# Fitting an antibody to the aromatic strands of a HicB antitoxin

The site on this target, a type II toxin-antitoxin system HicB family antitoxin from Hyphomicrobiales, poses a mixed chemical problem. Its strands carry large aromatic side chains, while a neighboring loop is polar and acidic. An antibody Fv has to meet both kinds of surface at once.

All binding outcomes and structures here come from computation, not from measurement.

Target sequence: MSRIEWRQDHVAGVPLNRHVGFVGCIEVGSVAYDGSNRFWIWSTPLQEDAWGYGPTEQAARAALEFWLASWLENFRPFFQADGTPPA

Starting Fv: VH: EVQLVQSGAEVKKPGESLKISCKASGYTFTDYAIGWVRQMPGKGLEWMGIITPKSSSARYSPSFQGQVTISADKSISTAYLQWSSLKASDTAMYYCARINDKIRGIDYWGQGTLVTVSS VL: DIQMTQSPSSLSASVGDRVTITCQASQDIINILNWYQQKPGKAPKLLIYDASSLQTGVPSRFSGSGSGTDFTLTISSLQPEDIATYYCQQRMEPAKITFGQGTKVEIK

Residues are numbered sequentially along each chain, not by an antibody scheme. Binder residues are marked VH or VL, and all others belong to the target.

At the start, VH S57 hydrogen bonds to the target's loop residue D49, and VH R59 forms a salt bridge with it. On the strands, VH R104 lies against F39 and Y53, while VL I32 and VL M92 also meet Y53, the latter adding a backbone hydrogen bond. VL I30 touches F39 and P55, VL D28 touches P55, VL E93 meets W42, and VL P94 rests on W51. Each mutant is made from the best design so far, called the parent sequence, and compared with it.

## 1. What do VH R59Y and VL P94K do together?

The pair is predicted to be helpful. In CDR-H2, VH Y59 gives up the salt bridge to D49 and rests against Q47. In CDR-L3, VL K94 keeps the W51 contact, reaches D49 and forms a backbone hydrogen bond with W51. Proline has no backbone NH, so replacing it plausibly lets this loop pair better with the target strand.

Elsewhere, VH T52 replaces VH S57 as the hydrogen bond partner of D49, VH D101 meets W51, and VL I30 reaches G54. Neither mutation can take the credit alone, and both are carried forward.

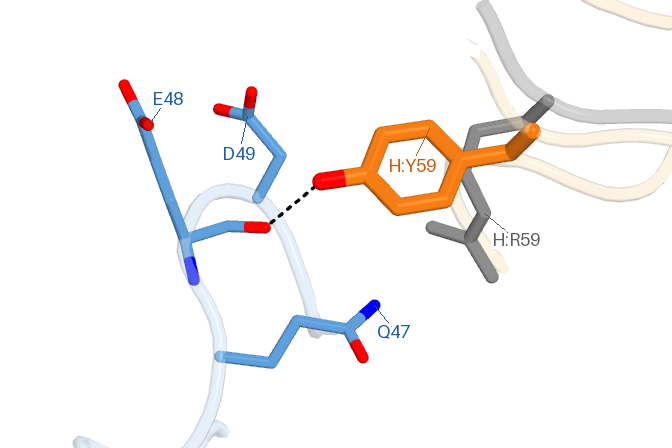
VH R59Y beside target Q47, E48 and D49, with the old side chain in gray, the new one in orange and target residues in blue. Here and below, any dashes link polar atoms that lie close in one sampled model; some don't hold up in repeat predictions, and the text doesn't count them.

## 2. How does the Fv respond to VH R104P with VL I30Y?

This mutant is predicted to be very harmful. In the parent sequence, VH R104 in CDR-H3 covers F39 and Y53 and hydrogen bonds to Y53, while VL I30 in CDR-L1 fits against F39, G54 and P55. The mutant cannot be placed reliably on the target. Proline's short reach or tyrosine's bulk could be responsible, and neither is kept.

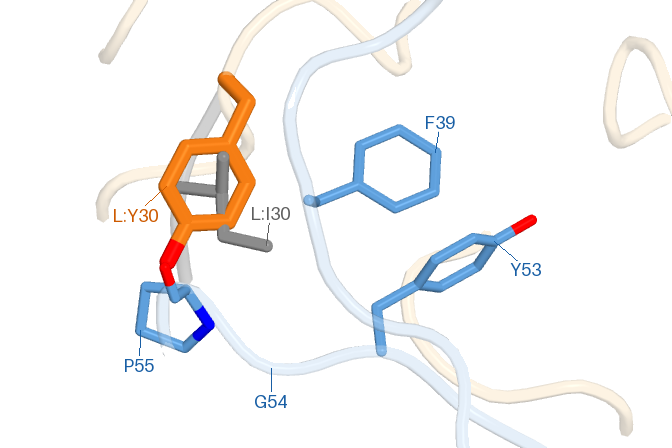
VL I30Y with target F39, Y53, G54 and P55.

## 3. What about VH R104V alone?

Valine is predicted to be very harmful too. The contacts with F39 and Y53 give way to an uncertain binding arrangement. Arginine can lay its long chain and flat guanidinium group against aromatic rings, and valine, like proline, is probably too short to do the same. VH R104 stays.

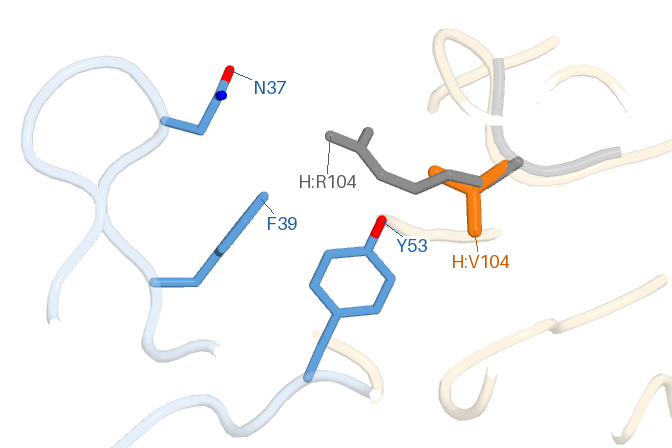
VH R104V with target N37, F39 and Y53.

## 4. Does VH A33S make a difference?

The mutation is predicted to be harmless, leaving the design about where it was. Neither alanine nor serine at this CDR-H1 position keeps a steady contact with the target, which may be why the added hydroxyl matters so little. The parent sequence is retained.

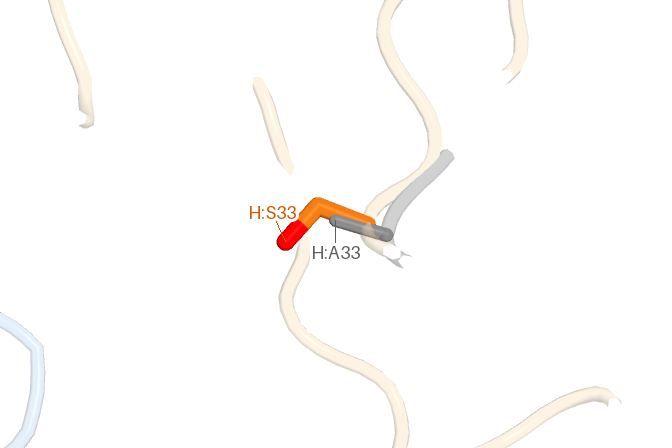
VH A33S, with no target residue close enough to be drawn.

## 5. What happens with VL M92E?

The predicted effect is strongly harmful. VL M92 in CDR-L3 lies against Y53 and pairs with its backbone, but with glutamate no dependable complex emerges. Glutamate has the same backbone groups, so the likelier problem is a negative charge where a flexible, nonpolar side chain covered the ring. Methionine is kept.

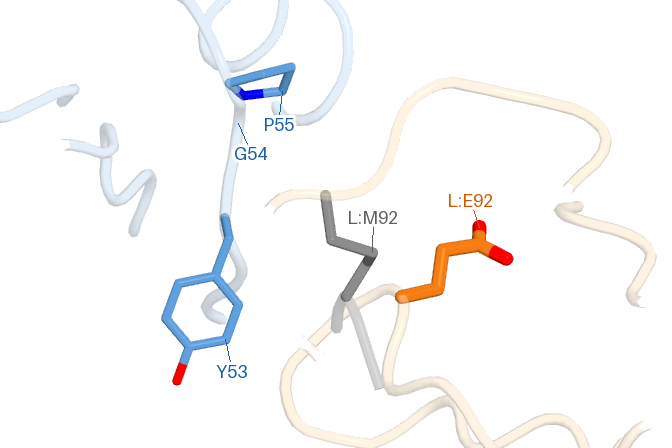
VL M92E overlaid on the parent sequence's pose, with target Y53, G54 and P55.

## 6. How does VL I30R fare?

Arginine here is predicted to be very harmful and is dropped. Isoleucine sits against F39, G54 and P55, whereas the mutant has no well-defined position on the target. This patch seems to suit a compact hydrophobic side chain, a reading that also fits the earlier mutant containing tyrosine here.

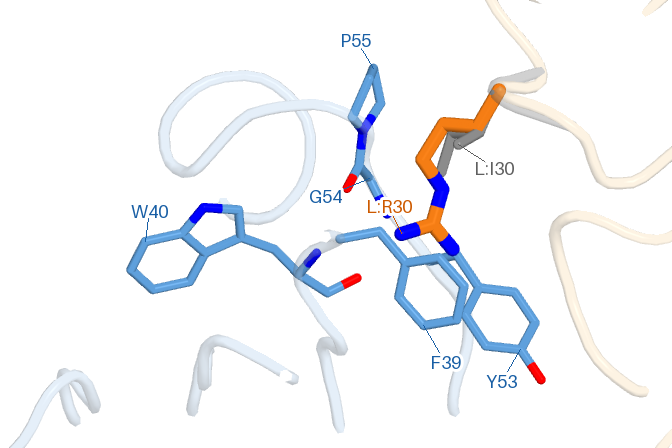
VL I30R overlaid on the parent sequence's pose, with target F39, W40, Y53, G54 and P55.

## 7. What comes of pairing VH T52Q with VL D28E?

Together they are predicted to be very harmful. VH Q52 still touches D49 but loses threonine's hydrogen bond to it. VL E28 keeps the P55 contact, while nearby VL I30 loses G54. Both mutations lengthen a side chain and might disturb a close fit, though their effects cannot be separated. Neither goes forward.

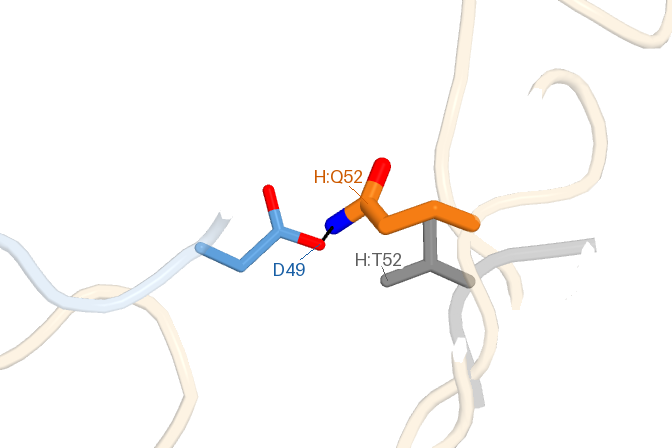
VH T52Q with target D49.

## 8. Where do VH S55A and VL K94D lead?

They lead to a strongly harmful prediction, and both are discarded. VH S55 only grazes E48 and D49, while VL K94 contacts D49 and W51 and bonds to the W51 backbone. The mutant's placement is unreliable. Repulsion between the new aspartate and D49 is a reasonable suspect, but losing the serine may contribute.

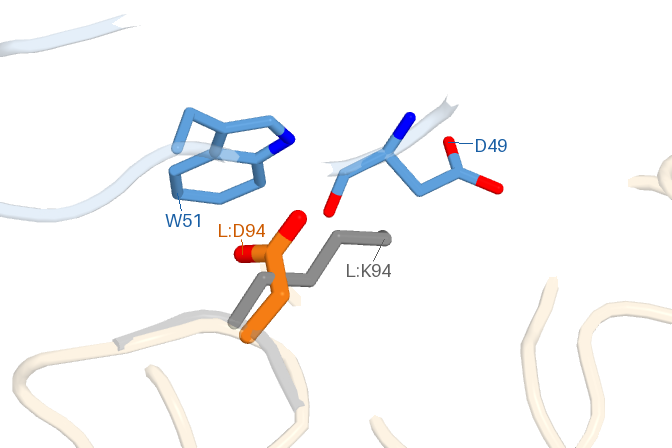
VL K94D overlaid on the parent sequence's pose, with target D49 and W51.

## 9. What is the effect of VH D101I?

It is predicted to be harmful. Both aspartate and isoleucine at this CDR-H3 position touch W51, so the contacts do not explain the difference. Sitting beside a tryptophan does not guarantee that a position benefits from a greasier side chain. The aspartate remains.

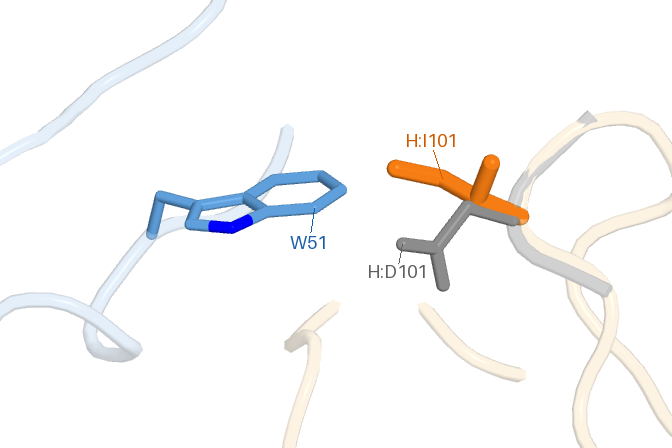
VH D101I with target W51.

## 10. How does VL E93A compare?

Alanine is predicted to be harmful. VL E93 in CDR-L3 rests against W42, whereas alanine only brushes W42, W51 and G52. Glutamate's methylene groups probably provide a contact surface that a lone methyl cannot match, and the parent sequence stands.

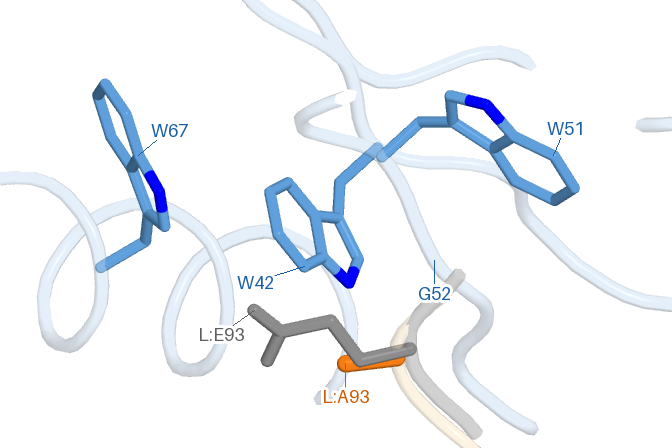
VL E93A with target W42, W51, G52 and W67.

## 11. What if VH R104P is combined with VL K94Y?

The combination is predicted to be very harmful and is set aside. It alters the residues that meet F39 and Y53 on one hand and D49 and W51 on the other, and no convincing complex results. Given the outcome of VH R104V, losing the arginine may be enough, so this says little about the tyrosine itself.

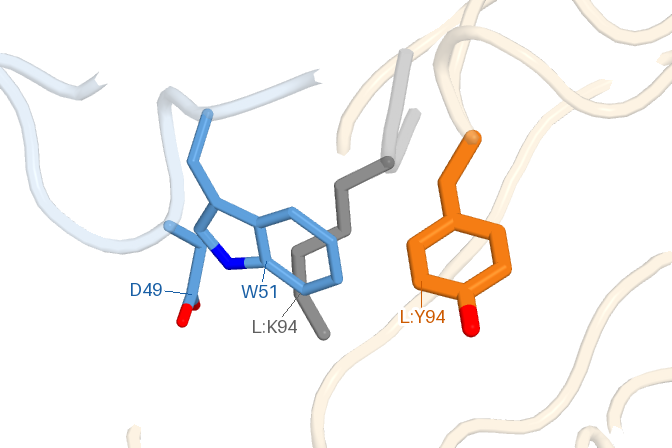
VL K94Y overlaid on the parent sequence's pose, with target D49 and W51.

## 12. What do VH T52K and VL I32D bring?

The prediction is again very harmful. VH T52 hydrogen bonds to D49 and VL I32 in CDR-L1 leans on Y53, but the mutant's contacts cannot be assigned with confidence. Lysine might be too long for threonine's place despite the nearby acids, and aspartate may be a poor neighbor for the ring. Both mutations are left behind.

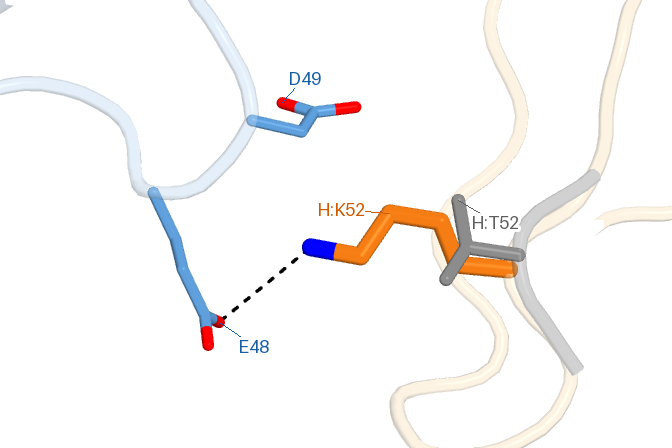
VH T52K with target E48 and D49.

## 13. And VL I32P by itself?

Proline is predicted to be very harmful, so isoleucine stays. Where the parent sequence contacts Y53, this mutant offers no trustworthy arrangement to inspect. Being nonpolar is apparently not enough: proline may cover the ring poorly or bend CDR-L1 out of shape.

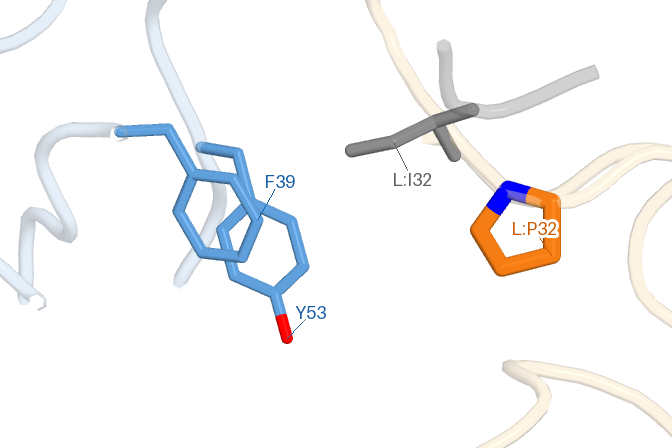
VL I32P with target F39 and Y53.

## 14. What does VL R91Q change?

This mutation is predicted to be helpful and joins the parent sequence. Arginine and glutamine at this CDR-L3 position both only skim Y53, and VH R104 loses its hydrogen bond to Y53 while still lying against it. These contacts do not explain the gain, but they suggest that this hydrogen bond is dispensable.

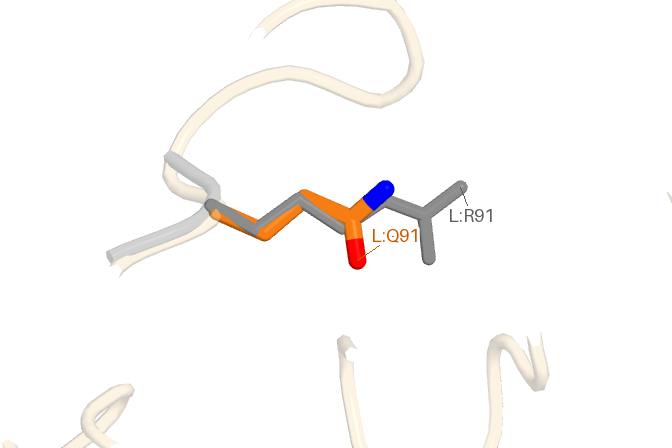
VL R91Q, with no target residue near enough to be drawn.

## 15. How do VH D101W and VL D28N perform?

The pair is predicted to be very harmful. VH W101 keeps the contact with W51, VL N28 keeps the one with P55, and VL K94 even gains a salt bridge to D49, so the contacts leave the loss unexplained. Each mutation removes a negative charge, and tryptophan adds bulk, but neither effect is isolated. Neither mutation is adopted.

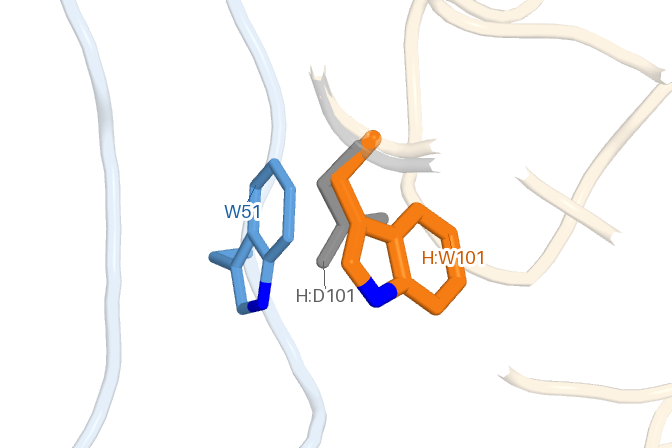
VH D101W with target W51.

## The resulting design

The best design carries VH R59Y, VL P94K and VL R91Q. It is predicted to be far better than the starting Fv, with moderate confidence in the modelled interface.

Final Fv: VH: EVQLVQSGAEVKKPGESLKISCKASGYTFTDYAIGWVRQMPGKGLEWMGIITPKSSSAYYSPSFQGQVTISADKSISTAYLQWSSLKASDTAMYYCARINDKIRGIDYWGQGTLVTVSS VL: DIQMTQSPSSLSASVGDRVTITCQASQDIINILNWYQQKPGKAPKLLIYDASSLQTGVPSRFSGSGSGTDFTLTISSLQPEDIATYYCQQQMEKAKITFGQGTKVEIK

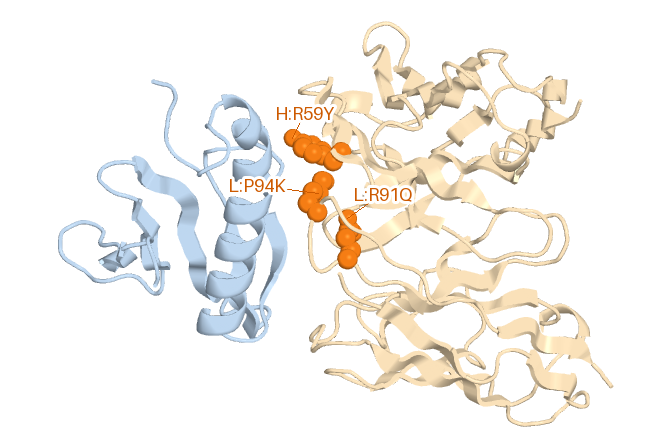
The whole final complex, with the target in pale blue, the binder in pale orange and side chains that differ from the start as orange spheres.

## What this target wants from a binder

The predictions favor a CDR-L3 that pairs backbone to backbone with the target's W51 and Y53, through VL K94 and VL M92. Around it, they favor nonpolar cover for F39, Y53 and P55: compact isoleucines at VL 30 and 32, and methionine at VL 92. Long side chains at VH R104 and VL E93 appear useful for reaching aromatic rings, even though both are charged.

At the polar loop, the favored design has a small hydrogen bond partner for D49 in VH T52, and VH Y59 against Q47. Neutral glutamine is preferred to arginine at VL 91, and no mutant replacing VH D101 or VL D28 improves on its parent sequence.

The predictions argue against charge at VL 30 or 92, proline at VL 32, and short side chains at VH 104 or VL 93. Less certainly, they discourage an acid at VL 94 and a long side chain at VH 52. Nor is a salt bridge to D49 a dependable guide, since the design with the best predicted binding has none.